A site that mixes exposed hydrophobic side chains with arginines and polar groups poses a double problem. A binder has to cover the greasy surface while offering partners to the charges and hydrogen-bonding groups that it shields from water. The site here lay on bacterial single-stranded DNA-binding protein, and the binder was a helical miniprotein of 74 residues. Every structure was computed, and every outcome was inferred from those predictions, with nothing measured.

Target sequence: MLNKAMLIGRLGAAPEIRYTQSGIPVATFQIATNERWTNKDGGKEERTEWHRIVVWNQLAEICEKHLNKGKLVYIEGPIRTREYQDKEGNTKRITEVVARNMQMLDRAGDGRKEEVPPPAEDDIPF

Starting binder: GRSAEELLELAEELIREAEENGDEETYARAYRAYQRLYEEVEEDGGDVEEYYDLYDDFNDVAYDIFYRREERRQ

A model of the two together, with the target as the first chain:
């Protein structure tokens, strides 16, 4: 069986890093991927998908140190789905990519800001 | 001290134990052994890519323990 996502996209905000009680780092961020096409009537269309990325261990610290809003990255890892409860007690599902590999694709010193707005998220426990 | 081979064996034993019992401290001990292994191999100019599969195991086990362990807090 195979479970691997491969994404190239831009960060909507800098990664958030947290540490477990035992000191294990975890970083989270979202990246946007865009599709553009011309429909049958000649009109231009665009769709943006947001992907939640979770990074554990040493790679988490690398991401927090080197990534910021608008950075273009390659992300690779399995897709995972889990449940959590929001403030109102409703069960919600979250789908995320657990990064095994991250590569920065921008030129050195080019942290150009992407204009795609970050999505709103419910309170997700970490 | 411990050799790279001893560190690898220790990390492998501890990560499998952490996977089985979901114990956070066992995971942290396993990861510390892995970090030492990585440092030893890197300092000696060795091929750290030999341990990529083991690092992937740590990612999977961390997700399970820290995100899916509510059932284990009883």
């Amino acid at each position: 069986m195979l479970n691997k996502a491969m994404l190239i996209g831009r960060l909507g905000a800098a990664p958030e890093i947290r540490y477990t009680q035992s000191g294990i780092p975890v970083a989270t961020f979202q990246i946007a991927t865009n599709e553009r096409w011309t429909n049958k009537d000649g009109g231009k269309e665009e769709r943006t998908e947001w992907h939640r990325i979770v990074v554990w261990n040493q790679l988490a610290e690398i991401c927090e140190k080197h990534l910021n809003k608008g950075k273009l990255v390659y992300i690779e890892g399995p897709i995972r789905t889990r449940e959590y409860q929001d403030k109102e007690g409703n069960t919600k599902r979250i789908t995320e990519v657990v990064a095994r590999n991250m590569q920065m694709l921008d030129r050195a010193g080019d942290g150009r800001k992407e204009e795609v707005p970050p999505p709103a998220e419910d309170d997700i426990p970490f | 001290g411990r050799s790279a081979e001893e560190l690898l064996e220790l990390a492998e034993e501890l990560i499998r134990e952490a996977e089985e019992n979901g114990d956070e401290e066992t995971y942290a001990r396993a990861y510390r052994a892995y970090q030492r292994l990585y440092e030893e191999v890197e300092e000696d100019g060795g091929d750290v890519e030999e341990y990529y599969d083991l690092y992937d195991d740590f990612n999977d086990v961390a997700y399970d323990i820290f995100y899916r362990r509510e059932e284990r807090r009883q």

From the binder's second helix, Y27 and Y31 reached target I24 and N57. On the third helix, Y55 hydrogen-bonded to the target backbone and N59 to target N57, while D56 formed a salt bridge with target R100 and D60 with target R80 and R100. Further along, binder A62, F66 and Y67 gathered around target W56, and binder Y63 lay against target R80, R82, E96 and V98. Each mutant was made from the best design so far, called the working design, and compared with it.

The Y31→L mutant was predicted to lower affinity. Tyrosine had rested against target I24 and N57 and hydrogen-bonded to the backbone of Q58, whereas leucine kept only the N57 contact. Binder N59 also lost its hydrogen bond to target N57. New bonds from binder E24 to target T20 and the Q21 backbone apparently did not make up for the missing ring and hydroxyl, and Y31 stayed.

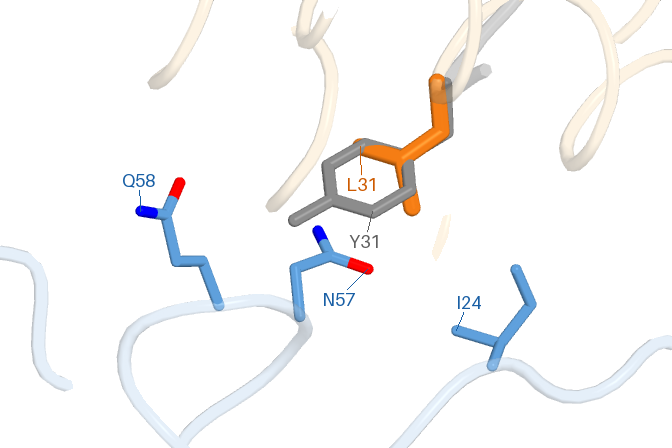
Binder Y31→L is shown near target I24, N57 and Q58, with the old side chain gray, the new one orange and target residues blue. Only one of the repeated predictions is pictured each time, with dashes for its possible hydrogen bonds; the text follows the consensus of the predictions, so the two can differ.

Carrying Y27→T, Y63→F and F66→N, the binder fell far short of the working design in predicted binding. It could not be placed reliably on the target, so only the old contacts offered clues. Y27 had touched target I24 and hydrogen-bonded to N57, Y63 had hydrogen-bonded to target E96, and F66 had covered target T20, I24 and W56. Lost aromatic surface and lost hydrogen bonds were both plausible causes, but no single change could be blamed.

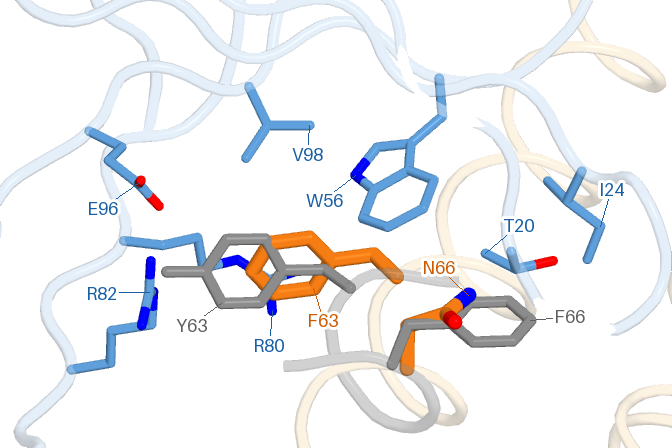
Binder Y63→F and F66→N are shown with target T20, I24, W56, R80, R82, E96 and V98.

With Y27→S alone, the binder was expected to hold the target far less avidly. No dependable bound arrangement emerged. Serine retained a hydroxyl, but its short side chain probably could neither carry that group out to target N57 nor cover target I24 as the ring had done.

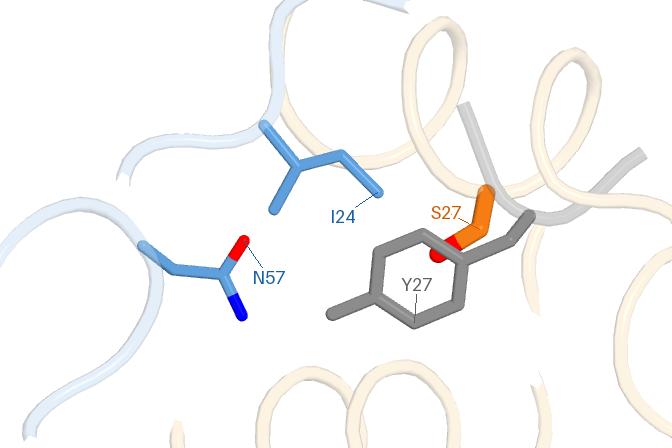
Binder Y27→S is shown beside target I24 and N57.

Y27→H was expected to weaken binding. Its placement was also uncertain, although the penalty was smaller than with serine. Histidine's flat, polar ring may have partly replaced tyrosine against target I24 while lacking the reach for the same hydrogen bond to target N57.

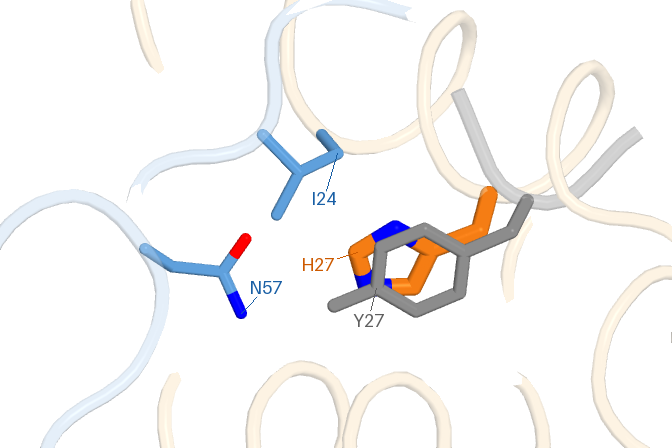
Binder Y27→H is shown beside target I24 and N57.

Given Y27→F and D60→L, predicted binding was diminished, and the position of the binder was unresolved. Phenylalanine lacked the hydroxyl that had bonded to target N57, and leucine removed the negative charge that had paired with target R80 and R100. Both changes took a partner away from polar target groups, and this mutant could not separate their costs.

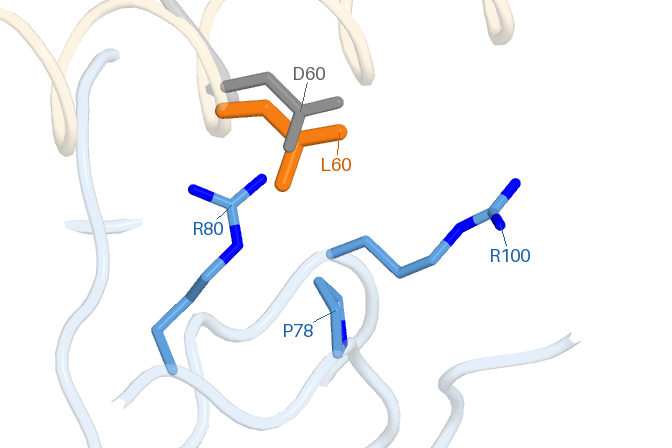
Binder D60→L is shown with target P78, R80 and R100.

A mutant combining Y55→H, F58→I and D60→E was computed to be a much weaker binder. Its new contacts could not be read with confidence. Y55 had hydrogen-bonded to the backbone of target W56, Q58 and L59, an arrangement that the shorter histidine might not reproduce, while F58 had only grazed target N57. Glutamate kept the charge of D60 but extended it by a carbon, possibly disturbing the fit to the target arginines. Any of these might have contributed.

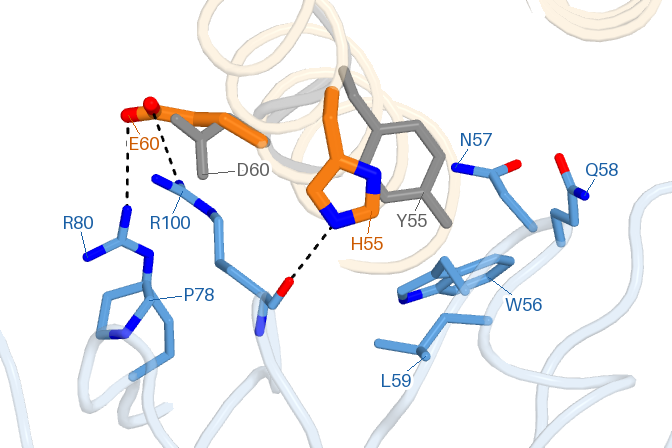
Binder Y55→H and D60→E are shown with target W56, N57, Q58, L59, R80 and R100.

The mutant with Y31→K and F66→R was predicted to lower affinity sharply, and it gave no trustworthy complex. Both original rings had leaned on target I24, and F66 had also met target T20 and W56. Flexible, positively charged side chains were probably poor substitutes on this partly hydrophobic surface, especially at a site that already carried several arginines.

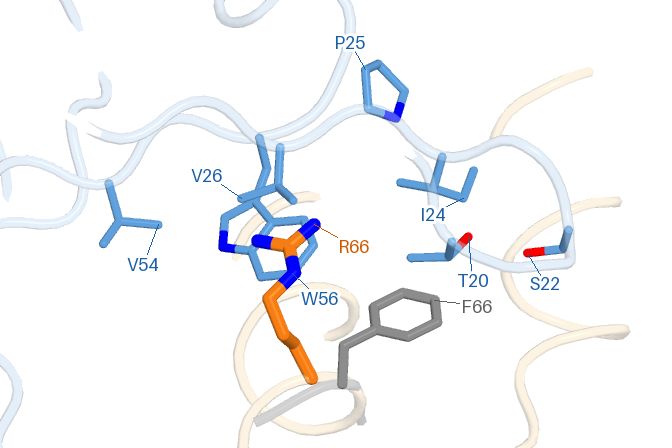
Binder F66→R, laid onto the earlier design's pose, is shown near target T20, I24, V26 and W56.

The binder carrying Y63→R underperformed the working design in modelled binding. Tyrosine had lain against target R80, R82, E96 and V98 and hydrogen-bonded to E96. Arginine contacted target W56, R80 and V98 and made a salt bridge with E96, but it also brought positive charge close to R80 and R82. Elsewhere, binder Y31 and Y55 lost some contacts, while new ones formed with target T20 and R100. The likely lesson was that a salt bridge can be outweighed by like charges around it.

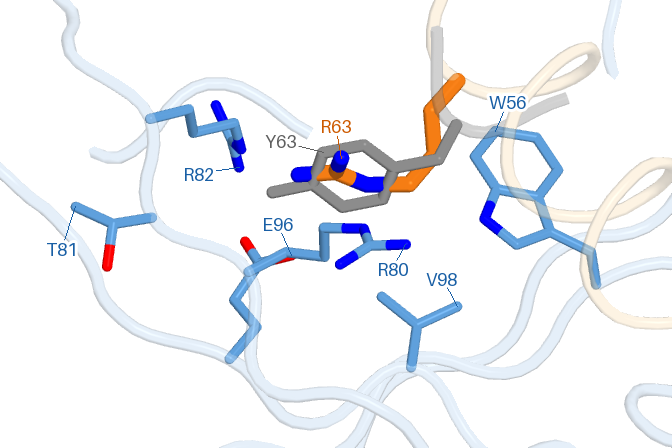
Binder Y63→R is shown among target W56, R80, R82, E96 and V98.

With Y27→F by itself, the binder was predicted to engage the target less avidly. Its docking was uncertain, even though only a hydroxyl had been removed. Taken with the serine and histidine mutants, this suggested that the position needed both a ring against target I24 and a hydroxyl held far enough out to meet target N57. It also meant that the earlier pairing with D60→L said little about D60, since Y27→F carried a penalty of its own.

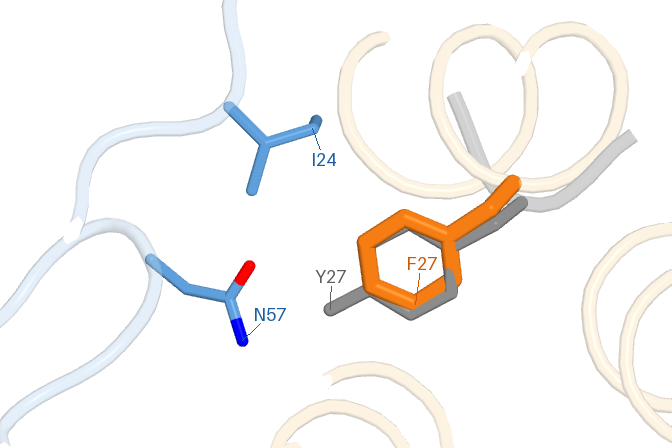
Binder Y27→F is shown beside target I24 and N57.

R68→K was expected to leave binding about as it was. Arginine had made no consistent contact, and lysine only brushed target T81 and R82, while binder E24 gained a hydrogen bond to the backbone of target Q21. Exchanging one positive side chain for another at the rim seemed to matter little, and the starting sequence remained the working design.

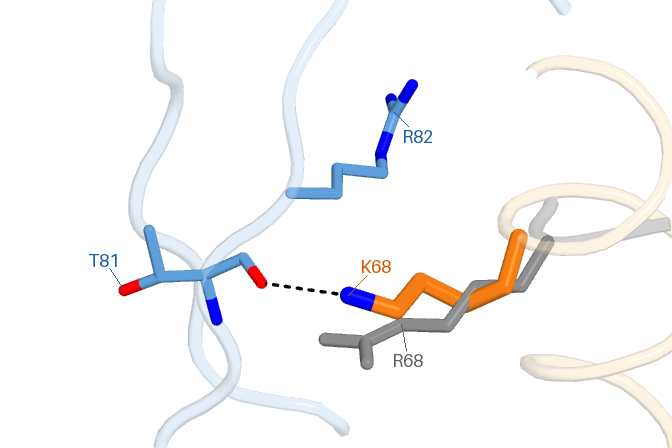
Binder R68→K is shown near target T81 and R82.

Given Y67→F, predicted binding was improved. Phenylalanine sat against target V54, W56, R82 and F126 just as tyrosine had, and binder N59 lost its hydrogen bond to target N57. The ring thus appeared sufficient for this largely hydrophobic patch, but the contacts did not explain the gain. This mutant became the working design.

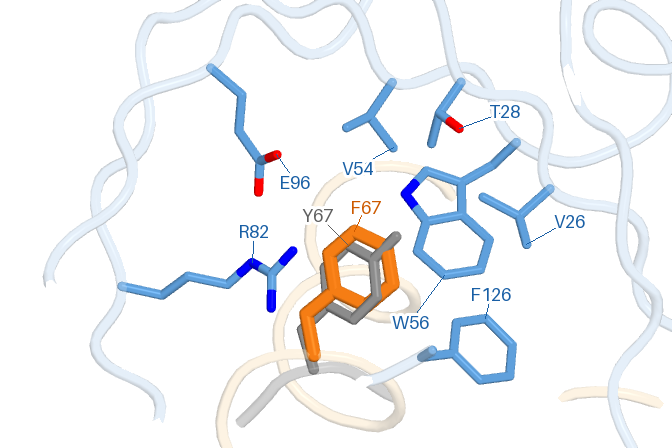
Binder Y67→F is shown with target residues including V54, W56, R82 and F126.

Built from that design, the mutant with Y31→N, D56→Y and A62→F was computed to be by far the weaker binder. It had no reliable placement. The changes removed the ring beside target N57, took away the charge paired with target R100, and put a bulky group where alanine had fitted against target W56. Crowding at that tryptophan was a reasonable suspicion, though it was not tested alone.

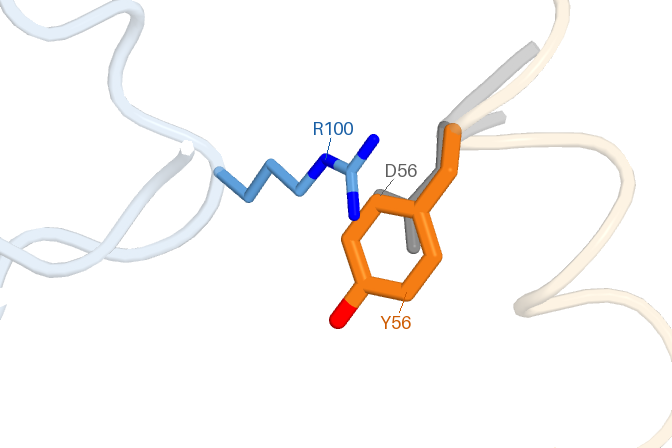
Binder D56→Y, laid onto the earlier design's pose, is shown with target R100.

The combination of Y27→I, N59→F and F67→L was predicted to reduce affinity greatly, again leaving the bound geometry in doubt. Isoleucine could not supply the hydrogen bond to target N57, in keeping with the other losses at binder position 27. A large ring replaced N59, which had only skimmed the target around W56 and V98, and leucine offered less surface than F67 to target V54, W56, R82 and F126. Their shares of the loss were unknown.

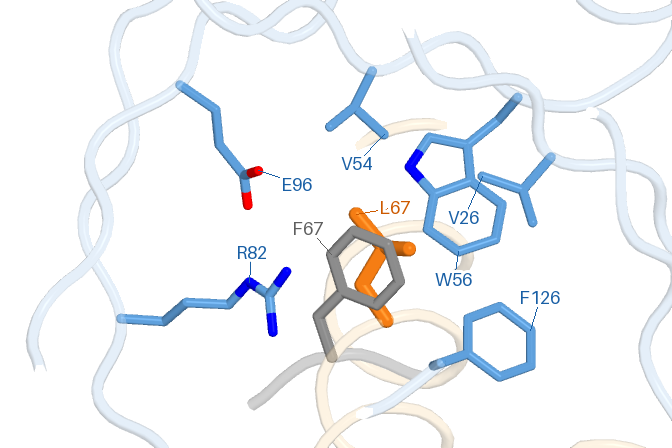
Binder F67→L, laid onto the earlier design's pose, is shown near target V54, W56, R82 and F126.

Carrying D56→N and F67→T, the binder trailed the working design in predicted binding. Asparagine still lay against target R100 but had no charge for the salt bridge. Threonine kept contact with target R82 and gave up V54, W56 and F126. Binder Y63 also lost touch with target R82, although binder N59 regained its bond to target N57. Either the missing charge or the uncovered hydrophobic patch could have accounted for the decline.

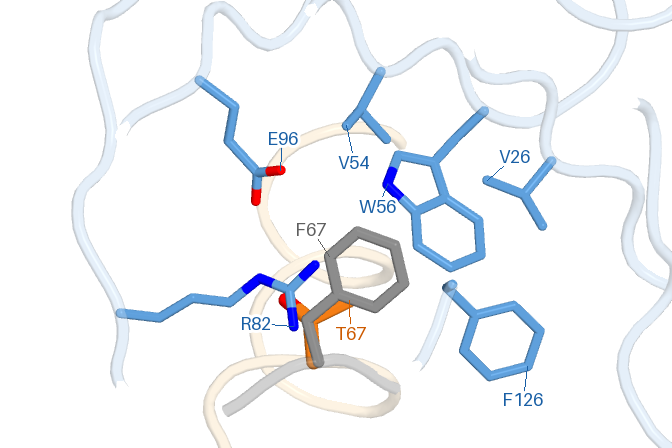
Binder F67→T is shown near target V54, W56, R82 and F126.

With E24→V, the binder was expected to bind far less avidly. In the working design, this second-helix glutamate had hydrogen-bonded to target T20 and S22 and to the backbone of Q21 and S22. Valine, whose side chain cannot form such bonds, scarcely reached S22. Binder D60 also lost its salt bridge to target R100, while binder Y52 gained contact with that arginine. A polar anchor at the edge of the site therefore seemed important, and E24 stayed.

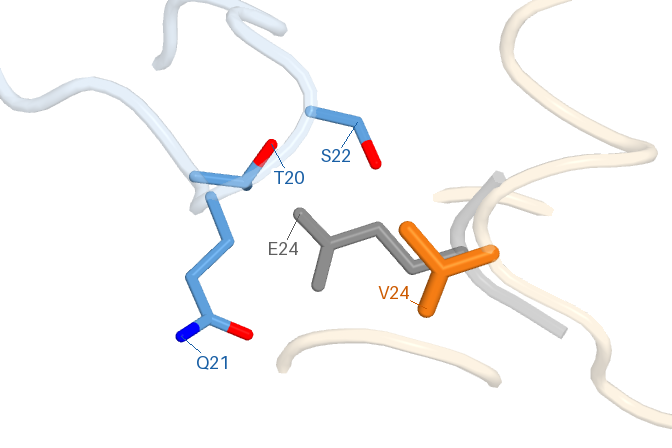
Binder E24→V is shown with target T20, Q21 and S22.

Y38→L together with E70→P was expected to improve binding. Neither position, one in the second helix and the other in a loop after the third, made lasting target contact before or after. Binder Y55 even lost its contact with target N57, and binder D60 its salt bridge with target R100. The contacts left the gain unexplained, though an effect on the binder's own shape was possible. Both changes entered the working design.

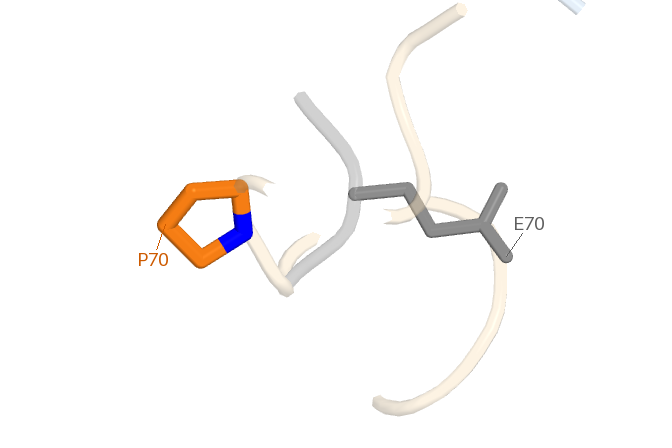
Binder E70→P is shown with no target residue close enough to be drawn.

Given E49→S, Y52→K and N59→S, all on the third helix, predicted binding was greatly improved. Position 49 had no steady contact in either form. Y52 had rested on and hydrogen-bonded to target R100, whereas lysine bonded to that residue's backbone. N59 had lain against target V98, and the smaller serine only lightly met W56, N57, V98 and A99. Meanwhile, binder Y31 gained contact with target I24 and P25 and a hydrogen bond to the Q58 backbone. The binder may have settled more comfortably onto the site, but no one change could take the credit. All three were carried forward.

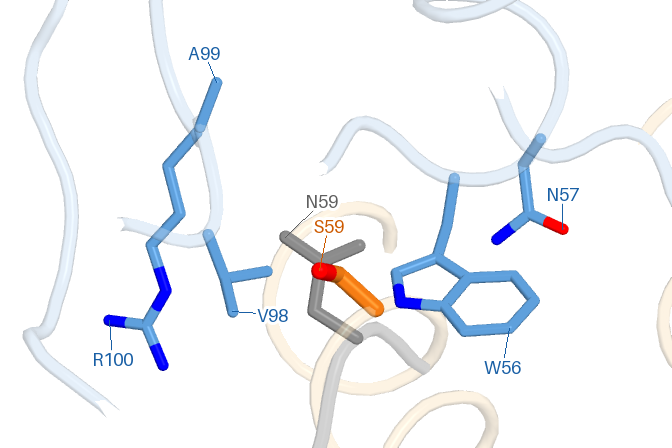
Binder N59→S is shown with target W56, N57, V98, A99 and R100.

The F67→Y mutant, built from this working design, was predicted to be neither clearly stronger nor weaker. Both rings contacted target V54, W56, R82 and F126. The earlier advantage of phenylalanine thus appeared to depend on the surrounding sequence, with the aromatic ring as the consistent feature. F67 was kept.

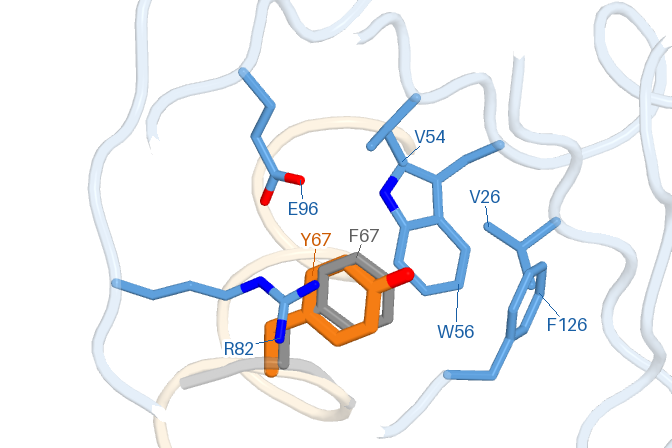
Binder F67→Y is shown near target V54, W56, R82 and F126.

The best design overall carried Y38→L, E49→S, Y52→K, N59→S, Y67→F and E70→P. Its predicted binding was far better than that of the start, and its interface was modelled with confidence.

Final binder: GRSAEELLELAEELIREAEENGDEETYARAYRAYQRLLEEVEEDGGDVSEYKDLYDDFSDVAYDIFFRRPERRQ

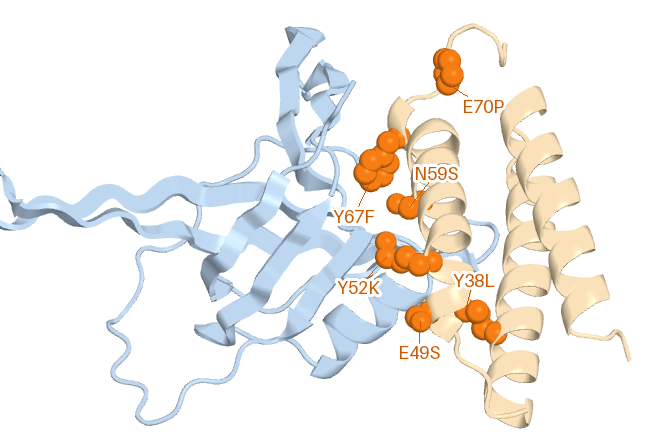
The whole final complex is shown with the target pale blue, the binder pale orange and the side chains that differ from the start as orange spheres.

Against this target, the predictions favored an aromatic face bordered by well-placed polar groups. On the binder's second helix, they preferred tyrosine at 27 and 31, with rings against target I24 and hydrogen bonds to N57 and the Q58 backbone. Glutamate was strongly preferred to valine at binder position 24, although it was not among the final contacts. On the third helix, they favored phenylalanine or tyrosine at 67 for the patch around target W56, and tyrosine over arginine at 63 beside target E96.

Support for keeping binder Y55 at the target backbone, a small A62 and aromatic F66 against target W56, and acidic D56 and D60 by the target arginines was less direct, since these were changed only in combinations. Likewise, binder S49, K52 and S59 were favored as a group, and L38 and P70 as a pair. The predictions argued against trading the central rings for small or charged side chains, removing the hydroxyl of binder Y27, and placing positive charge at binder position 63, close to target R80 and R82.